User: What is the target, and where does the binder sit on it?

Reply: The target is a core-binding (CB) domain-containing protein from Catenulispora, possibly just one domain of it. The site is mostly helical, with a mix of charged and nonpolar side chains, and includes a short stretch of loop. The binder is a 126-residue nanobody.

User: Here are the sequences, each numbered sequentially rather than by an antibody scheme.

Target: MTATPRPGPATESSGARTADLLDFLDFARAAGLLTQSSAAAYRLGASRILSALPEHATEDLSVLNPDHAIAVFEAAENSESVSRATRRQYAGSFRKALHLFCSYMAEPERWHARAEQGAAPGWTPACDGGLDLEIPLPRKRSMRLHLPADLTANDARLIRRNVSNYLAAITPAAPGANED

Starting nanobody: QVQLVESGGGLVQAGGSLRLSCAASGRTFSDYRMGWFRQAPGKEREIVGAISRSGYPIYYADSVRGRVTISRDYAQNTVYLQMNSLKPEDTAVYYCAATNTLVSFFDGDFEGYDYWGQGTQVTVSS

The two are predicted to dock like this:
């Protein structure tokens, strides 16, 4: 039997620390829930942002204000050492890392169940019990889709139909012209 | 620093179960990420699994997935490896290892572990 114990933030009252976030990202990469490139970017961004904070501010990441952490990093990183573009990448990666970690802290069993099933990259558990998908688009844009918990077959049919209809309506070519 | 002592090894019949313990000495046990490794005669040391400082997540190597469980007890400063459905190929010296750095350790990379026990022998008879 490979069942892991029911996970919690810690067996004592200590909070979730930087090491716990980084261990989670490494786990998600090793389990195939994040791609190598996403996990590396998230790890780097989180490390850079969090290292700018005093130690006491990272003793419990569940109560950390990400806007404040980014502001502290921005104030400490003047223009000479890190470009503005790179600072924005770190901030974005840190926010994504913390968001995923929030989902993990709330329901670690969902993450472990996905790992056991051999989950495909791109779908990750969300904090509210649903699922998140991120699809990259050209010019560093992305499409993000959040599916609520407890999706029924009827819900799935409605989503498929409405998304298809809206995409068809906004493309310049006639819908039939873009069919594969 | 931390010192690690494994115990609970021995001879067991195929299909049987065994629980290994790794006692850690030191006041900072809760800061350590812990791993179990094994080395059979004539083979390279390989990871069995690893457990984060908070007790979760836990990693298991494919060769043992489904048959082992790692847990830790913060009151006793001890990490356990419960092994079930043992096979003759599980025969090895089993090592406990630890680190308190931020280096990745879930990849089975020996370089991620700074402290090692002396090992305990597990022998599975056919």

How are substitutions judged?

Reply: Each is compared with the best design so far by how its modelled interface rates, so all structures and outcomes are computed, not measured.

User: What does changing the binder's Leu102 to Gly do?

Reply: It is predicted to be very harmful. Leu102, in CDR3, rests against the target's Ala19 and Leu22, and its backbone hydrogen-bonds to the target's Arg43. With glycine, the model cannot place the binder reliably. Losing the nonpolar side chain and loosening the loop could both contribute.

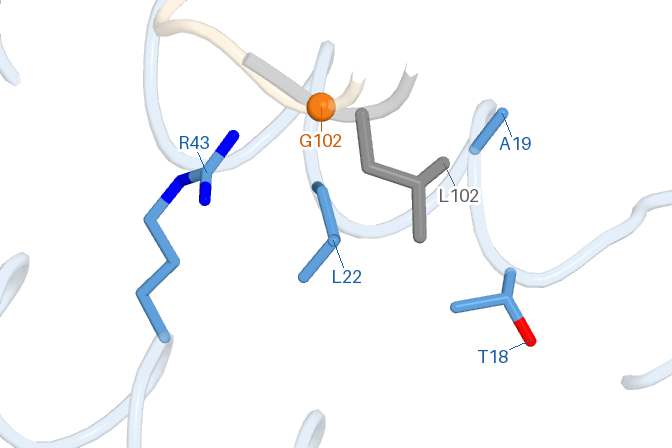
Leu102 to Gly, laid onto the earlier pose near Thr18, Ala19, Leu22 and Arg43, with the old side chain gray, the new one orange and target residues blue. Throughout, dashed lines are the polar contacts of just the one model drawn; the text follows the consensus of the predictions, so the two can differ.

User: And Pro57 to Thr, in CDR2?

Reply: That ranks far worse. The binder's proline lies against two aromatic target residues, Phe27 and Tyr104, and threonine yields no dependable placement. Proline offers a nonpolar ring and restrains the backbone, and either property may matter here.

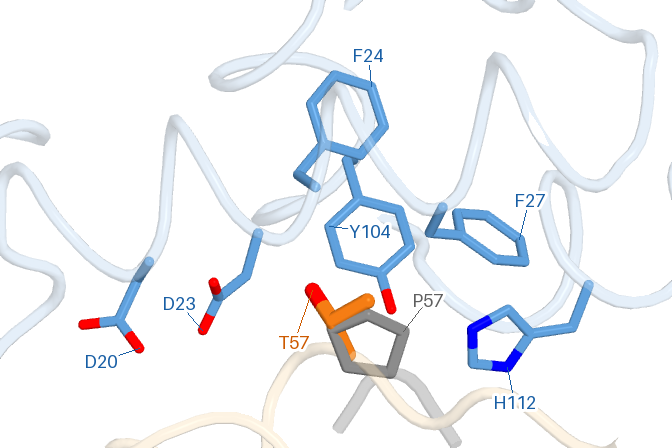
Pro57 to Thr, with target residues including Asp23, Phe27 and Tyr104.

User: What about Pro57 to Ala?

Reply: Alanine also comes out far behind in the prediction, with the binding position uncertain. It is small and nonpolar, so threonine's hydroxyl is unlikely to be the whole problem. A methyl group apparently cannot replace the ring beside the target's Phe27 and Tyr104.

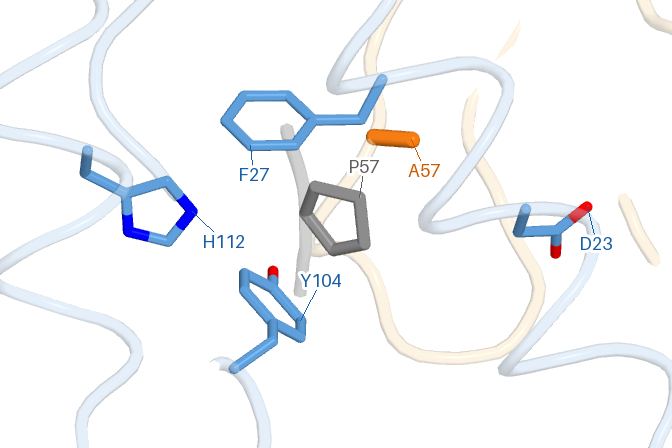
Pro57 to Ala, with the target's Asp23, Phe27, Tyr104 and His112.

User: How does Pro57 to Tyr fare?

Reply: It ranks worse, though by less than threonine or alanine. An aromatic ring might recover some contact with the target's aromatic pair, but the modelled arrangement is too uncertain to show that.

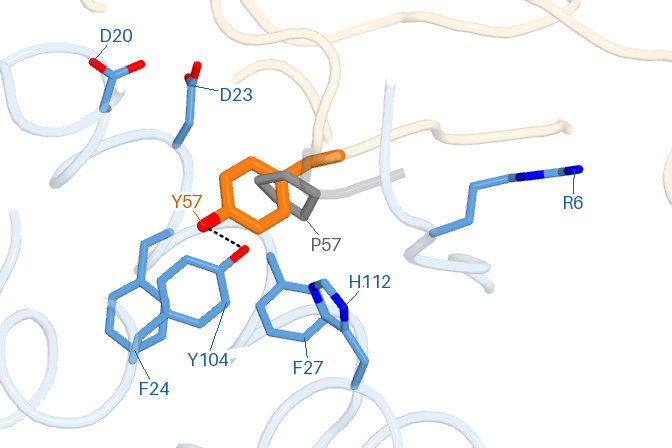
Pro57 to Tyr, with target residues including Phe24, Phe27 and Tyr104.

User: What happens with Arg33 to Gly, in CDR1?

Reply: The design is much less likely to bind, by the model. The binder's Arg33 touches the target's Asp23 and forms a salt bridge with it, while also lying near the like-charged Arg43. Glycine gives no trustworthy complex, which suggests that the salt bridge and side-chain contact outweigh any repulsion.

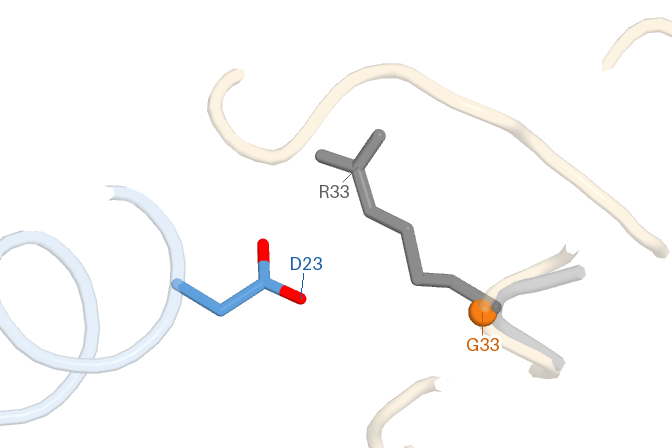
Arg33 to Gly, laid onto the earlier pose beside the target's Asp23.

User: And Pro57 to Val?

Reply: Valine is predicted to impair binding severely, and the binder has no well-defined position. Although nonpolar and close to proline in size, it does not substitute for the ring against the target's Phe27 and Tyr104. All four replacements fall behind, so proline's shape or backbone restraint is probably what counts.

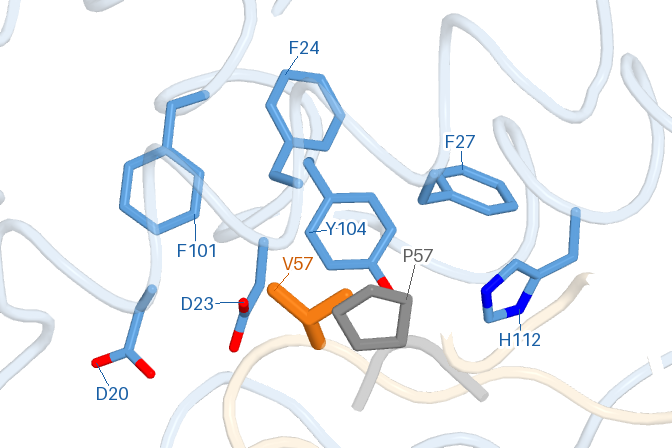
Pro57 to Val, with target residues including Phe27, Phe101 and Tyr104.

User: What does Leu102 to Ala do?

Reply: It ranks far worse, again without a reliable placement. Alanine is less flexible than glycine, so a loosened loop cannot easily explain both results. More likely, the binder needs leucine's reach to cover the target's Ala19 and Leu22.

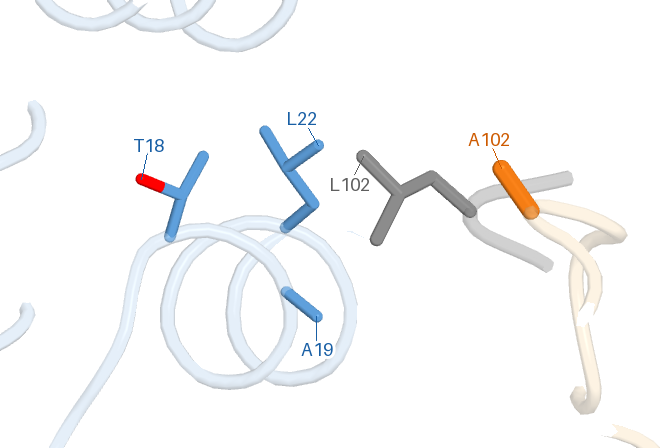
Leu102 to Ala, with the target's Thr18, Ala19 and Leu22.

User: And Leu102 to Gln?

Reply: The prediction puts it far behind and leaves the docking uncertain. Glutamine has the length but brings a polar amide to the patch formed by the target's Ala19 and Leu22. Size alone seems insufficient without nonpolar character.

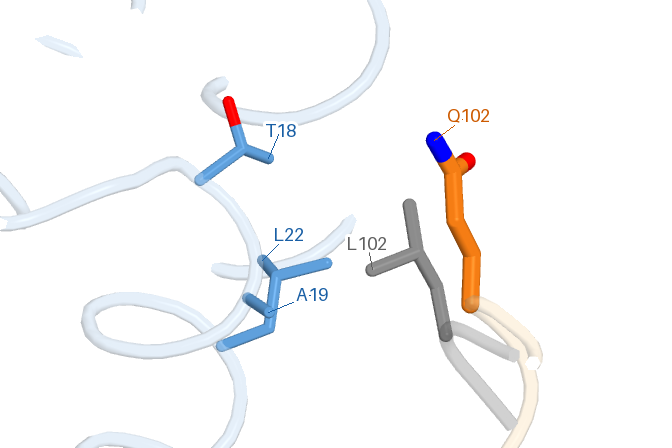
Leu102 to Gln, laid onto the earlier pose near the target's Thr18, Ala19 and Leu22.

User: What about Tyr56 to Phe, in CDR2?

Reply: It is predicted to be harmless, ranking about the same. The binder's tyrosine touches the target's Thr4, Pro7, Tyr104, Pro108 and His112, and hydrogen-bonds to His112. Phenylalanine keeps only the contacts with Tyr104 and His112, and the binder's Phe106 also loses touch with the target's Asp23. The ring appears to do the essential work in this pose. With no gain, tyrosine stays.

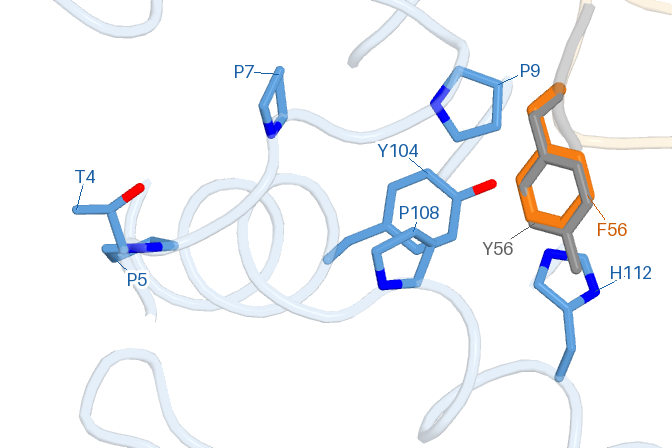
Tyr56 to Phe, with target residues including Tyr104, Pro108 and His112.

User: How does Ile58 to Trp turn out?

Reply: It is much less likely to bind, by the model. The binder's Ile58, in CDR2, touches just Pro5, near the start of the target chain. With tryptophan the model settles on no clear arrangement, perhaps because the broad, rigid ring is hard to accommodate.

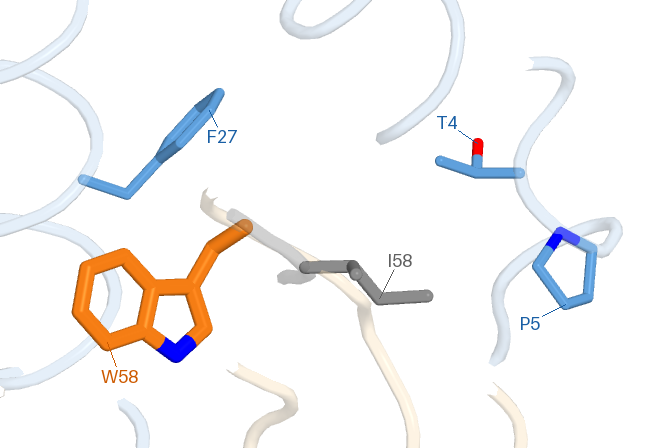
Ile58 to Trp, laid onto the earlier pose near the target's Thr4, Pro5 and Phe27.

User: And Ile58 to Met?

Reply: Methionine is predicted to improve binding greatly, and this becomes the best design so far. The pose shifts, and residue 58 trades the target's Pro5 for Asp23 and Phe27. In CDR3, Phe105 gains contact with the target's Asp26, and Phe106 with Ala30. The binder's Arg33 moves away from the like-charged Arg43, while Tyr56 leaves the target's Thr4 and Pro7. A slender, flexible side chain plausibly lets the binder settle more fully onto the helix.

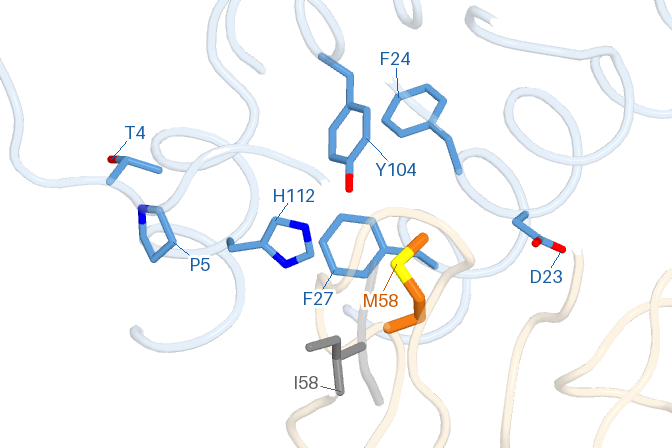
Ile58 to Met, with target residues including Pro5, Asp23 and Phe27.

User: With Met58 carried forward, what does Tyr56 to Asp do?

Reply: It ranks far worse. In the shifted pose, the binder's Tyr56 lies against the target's Pro108 and His112 and hydrogen-bonds to Glu109. Aspartate gives no reliable complex. It removes the ring that phenylalanine retains and would bring a negative charge near Glu109, and either could be responsible.

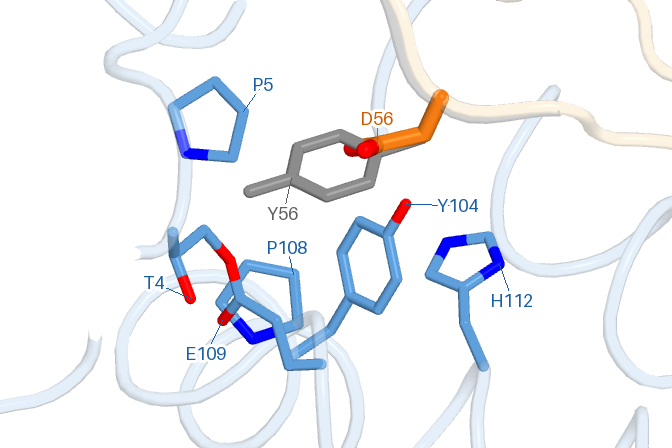
Tyr56 to Asp, laid onto the earlier pose near target residues including Pro108, Glu109 and His112.

User: What about Arg53 to Lys, in CDR2?

Reply: This substitution is predicted to be very harmful. The binder's Arg53 forms a salt bridge with the target's Asp20, hydrogen-bonds to the backbone of Gly15 and lies against Arg17 despite their like charges. With lysine, the binder adopts a different pose and residue 53 makes no lasting target contact. Charge alone seems inadequate, probably because arginine's flat guanidinium group can engage several partners at once.

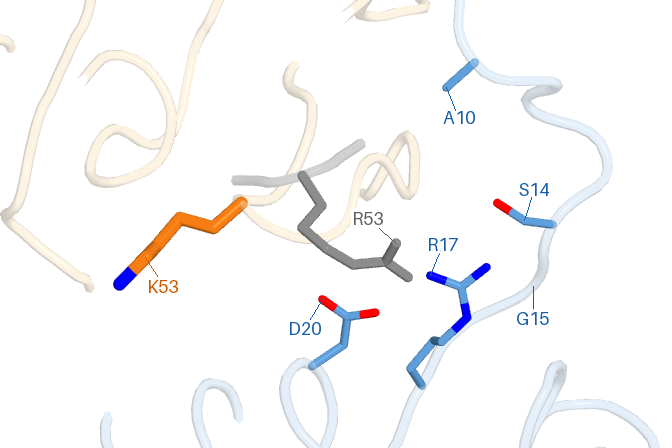
Arg53 to Lys, with target residues including Gly15, Arg17 and Asp20.

User: And Leu102 to Arg?

Reply: Arginine comes out far behind in the prediction, with no dependable placement. Leucine here touches the target's Thr18, Ala19 and Leu22 and keeps its backbone hydrogen bond to Arg43. Arginine would put a charge on that largely nonpolar patch, near another positive residue. Like the other replacements, it points to a need for a sizeable nonpolar side chain.

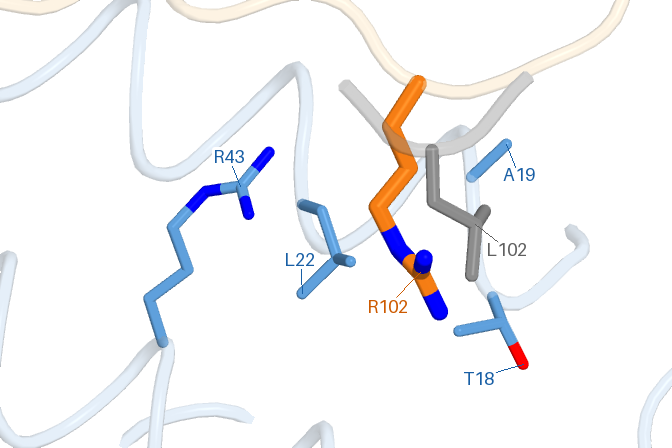
Leu102 to Arg, laid onto the earlier pose near the target's Thr18, Ala19, Leu22 and Arg43.

User: What does Ser104 to Gly do, in CDR3?

Reply: It makes the design less likely to bind, by the model. The binder's Ser104 hydrogen-bonds to the target's Asp26. Glycine has no consistent target contact, and the binder sits in a different pose. The serine may help hold CDR3 in register along the helix, although glycine's flexibility could also matter.

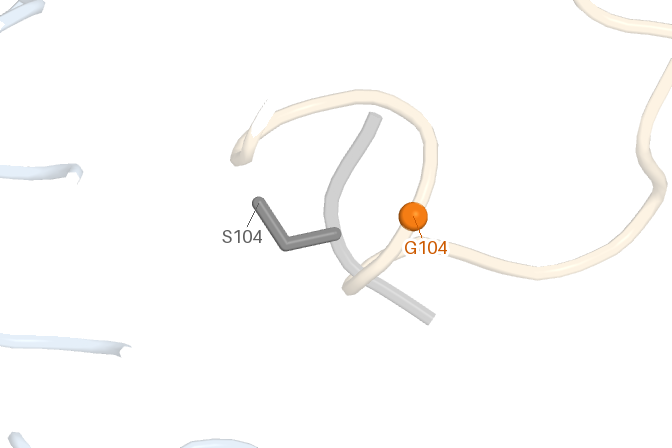
Ser104 to Gly, with the old binder laid onto the new pose and no target residue near enough to draw.

User: How about Met58 to Leu?

Reply: Leucine is predicted to be helpful, and it is carried forward in the best design so far. It touches the same target residues as methionine, Asp23 and Phe27, so the contacts do not explain the gain. Leucine may fit the same space with less flexibility to lose. Like methionine, it lacks both tryptophan's bulk and isoleucine's branch next to the backbone.

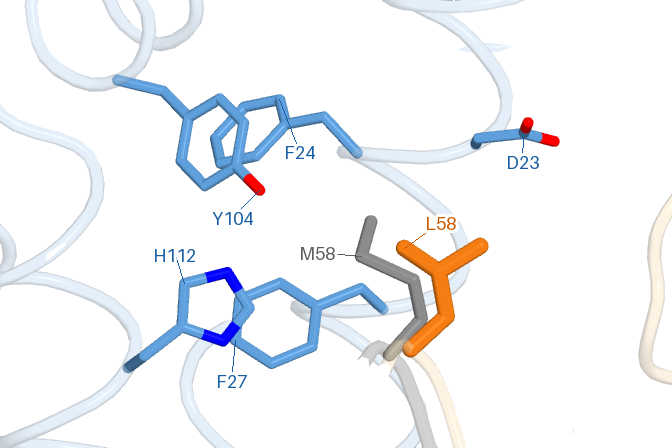
Met58 to Leu, with target residues including Asp23, Phe24 and Phe27.

User: And Phe106 to Asn?

Reply: That ranks worse. The binder's Phe106 lies against the target's Arg29 and Ala30, whereas asparagine holds no steady contact and the pose shifts. The binder's Ser30 gains a backbone hydrogen bond to Arg17 and its Arg33 a salt bridge with Asp26. However, Arg33 loses its close contact with Asp23 and approaches Arg43, and the binder's Arg53 loses its bond to Gly15 and moves away from Arg17's charge. The new polar contacts apparently do not make up for the ring.

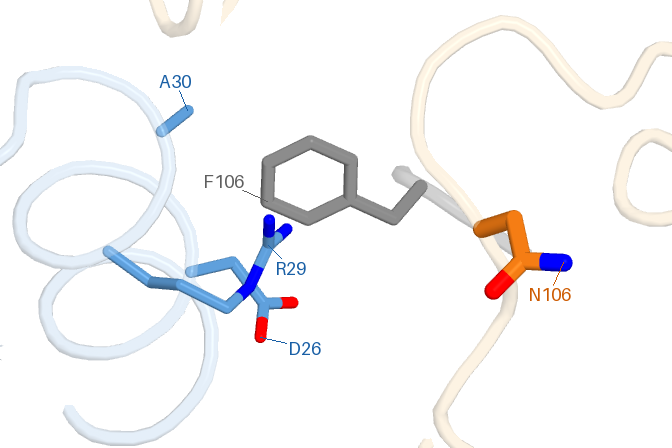
Phe106 to Asn, with the target's Asp26, Arg29 and Ala30.

User: What happens with Ser52 to Gly, in CDR2?

Reply: It is predicted to impair binding. Neither residue keeps a steady contact with the target, so the effect looks indirect. The pose shifts: the binder's Tyr56 gains the target's Tyr104, and Pro57 gains Asp23 and Phe27, while Leu58 loses those two and Tyr59 loses Ala30. Serine may support the loop shape that presents Leu58 to the helix.

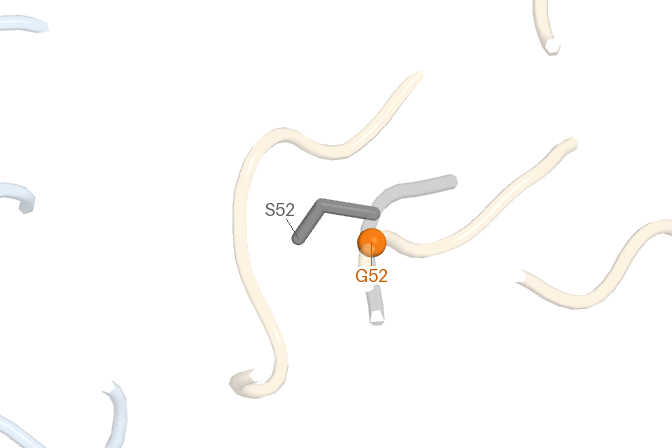
Ser52 to Gly, with no target residue near enough to draw.

User: Which design is best overall?

Reply: It is the starting nanobody with one net substitution, Ile58 to Leu, reached by way of methionine. It ranks far better than the start, and its interface is predicted with confidence.

Final nanobody: QVQLVESGGGLVQAGGSLRLSCAASGRTFSDYRMGWFRQAPGKEREIVGAISRSGYPLYYADSVRGRVTISRDYAQNTVYLQMNSLKPEDTAVYYCAATNTLVSFFDGDFEGYDYWGQGTQVTVSS

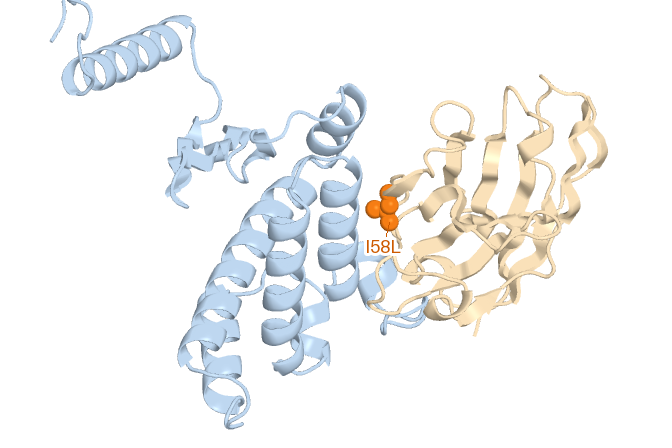
The whole final complex, with the target pale blue, the binder pale orange and the changed side chain, Leu58, as orange spheres.

User: So what does this target want from a binder?

Reply: The predictions favor nonpolar contacts along the helical face, paired with well-placed partners for its aspartates. Binder position 58 does best with leucine, then methionine, against the target's Asp23 and Phe27. Position 102 favors leucine over Thr18, Ala19 and Leu22. Aromatic rings suit position 56, near Pro108 and His112, and position 106, against Arg29 and Ala30.

For polar contacts, the predictions favor the binder's Arg33 facing Asp23, Arg53 facing Asp20 and the Gly15 backbone, and Ser104 facing Asp26. They also favor keeping Ser52 and Pro57, possibly for the shape of CDR2, though Pro57 is tested only in the starting pose.

They argue against tryptophan at 58, small or polar residues at 102, aspartate at 56, asparagine at 106, lysine at 53, and glycine at 33, 52 or 104.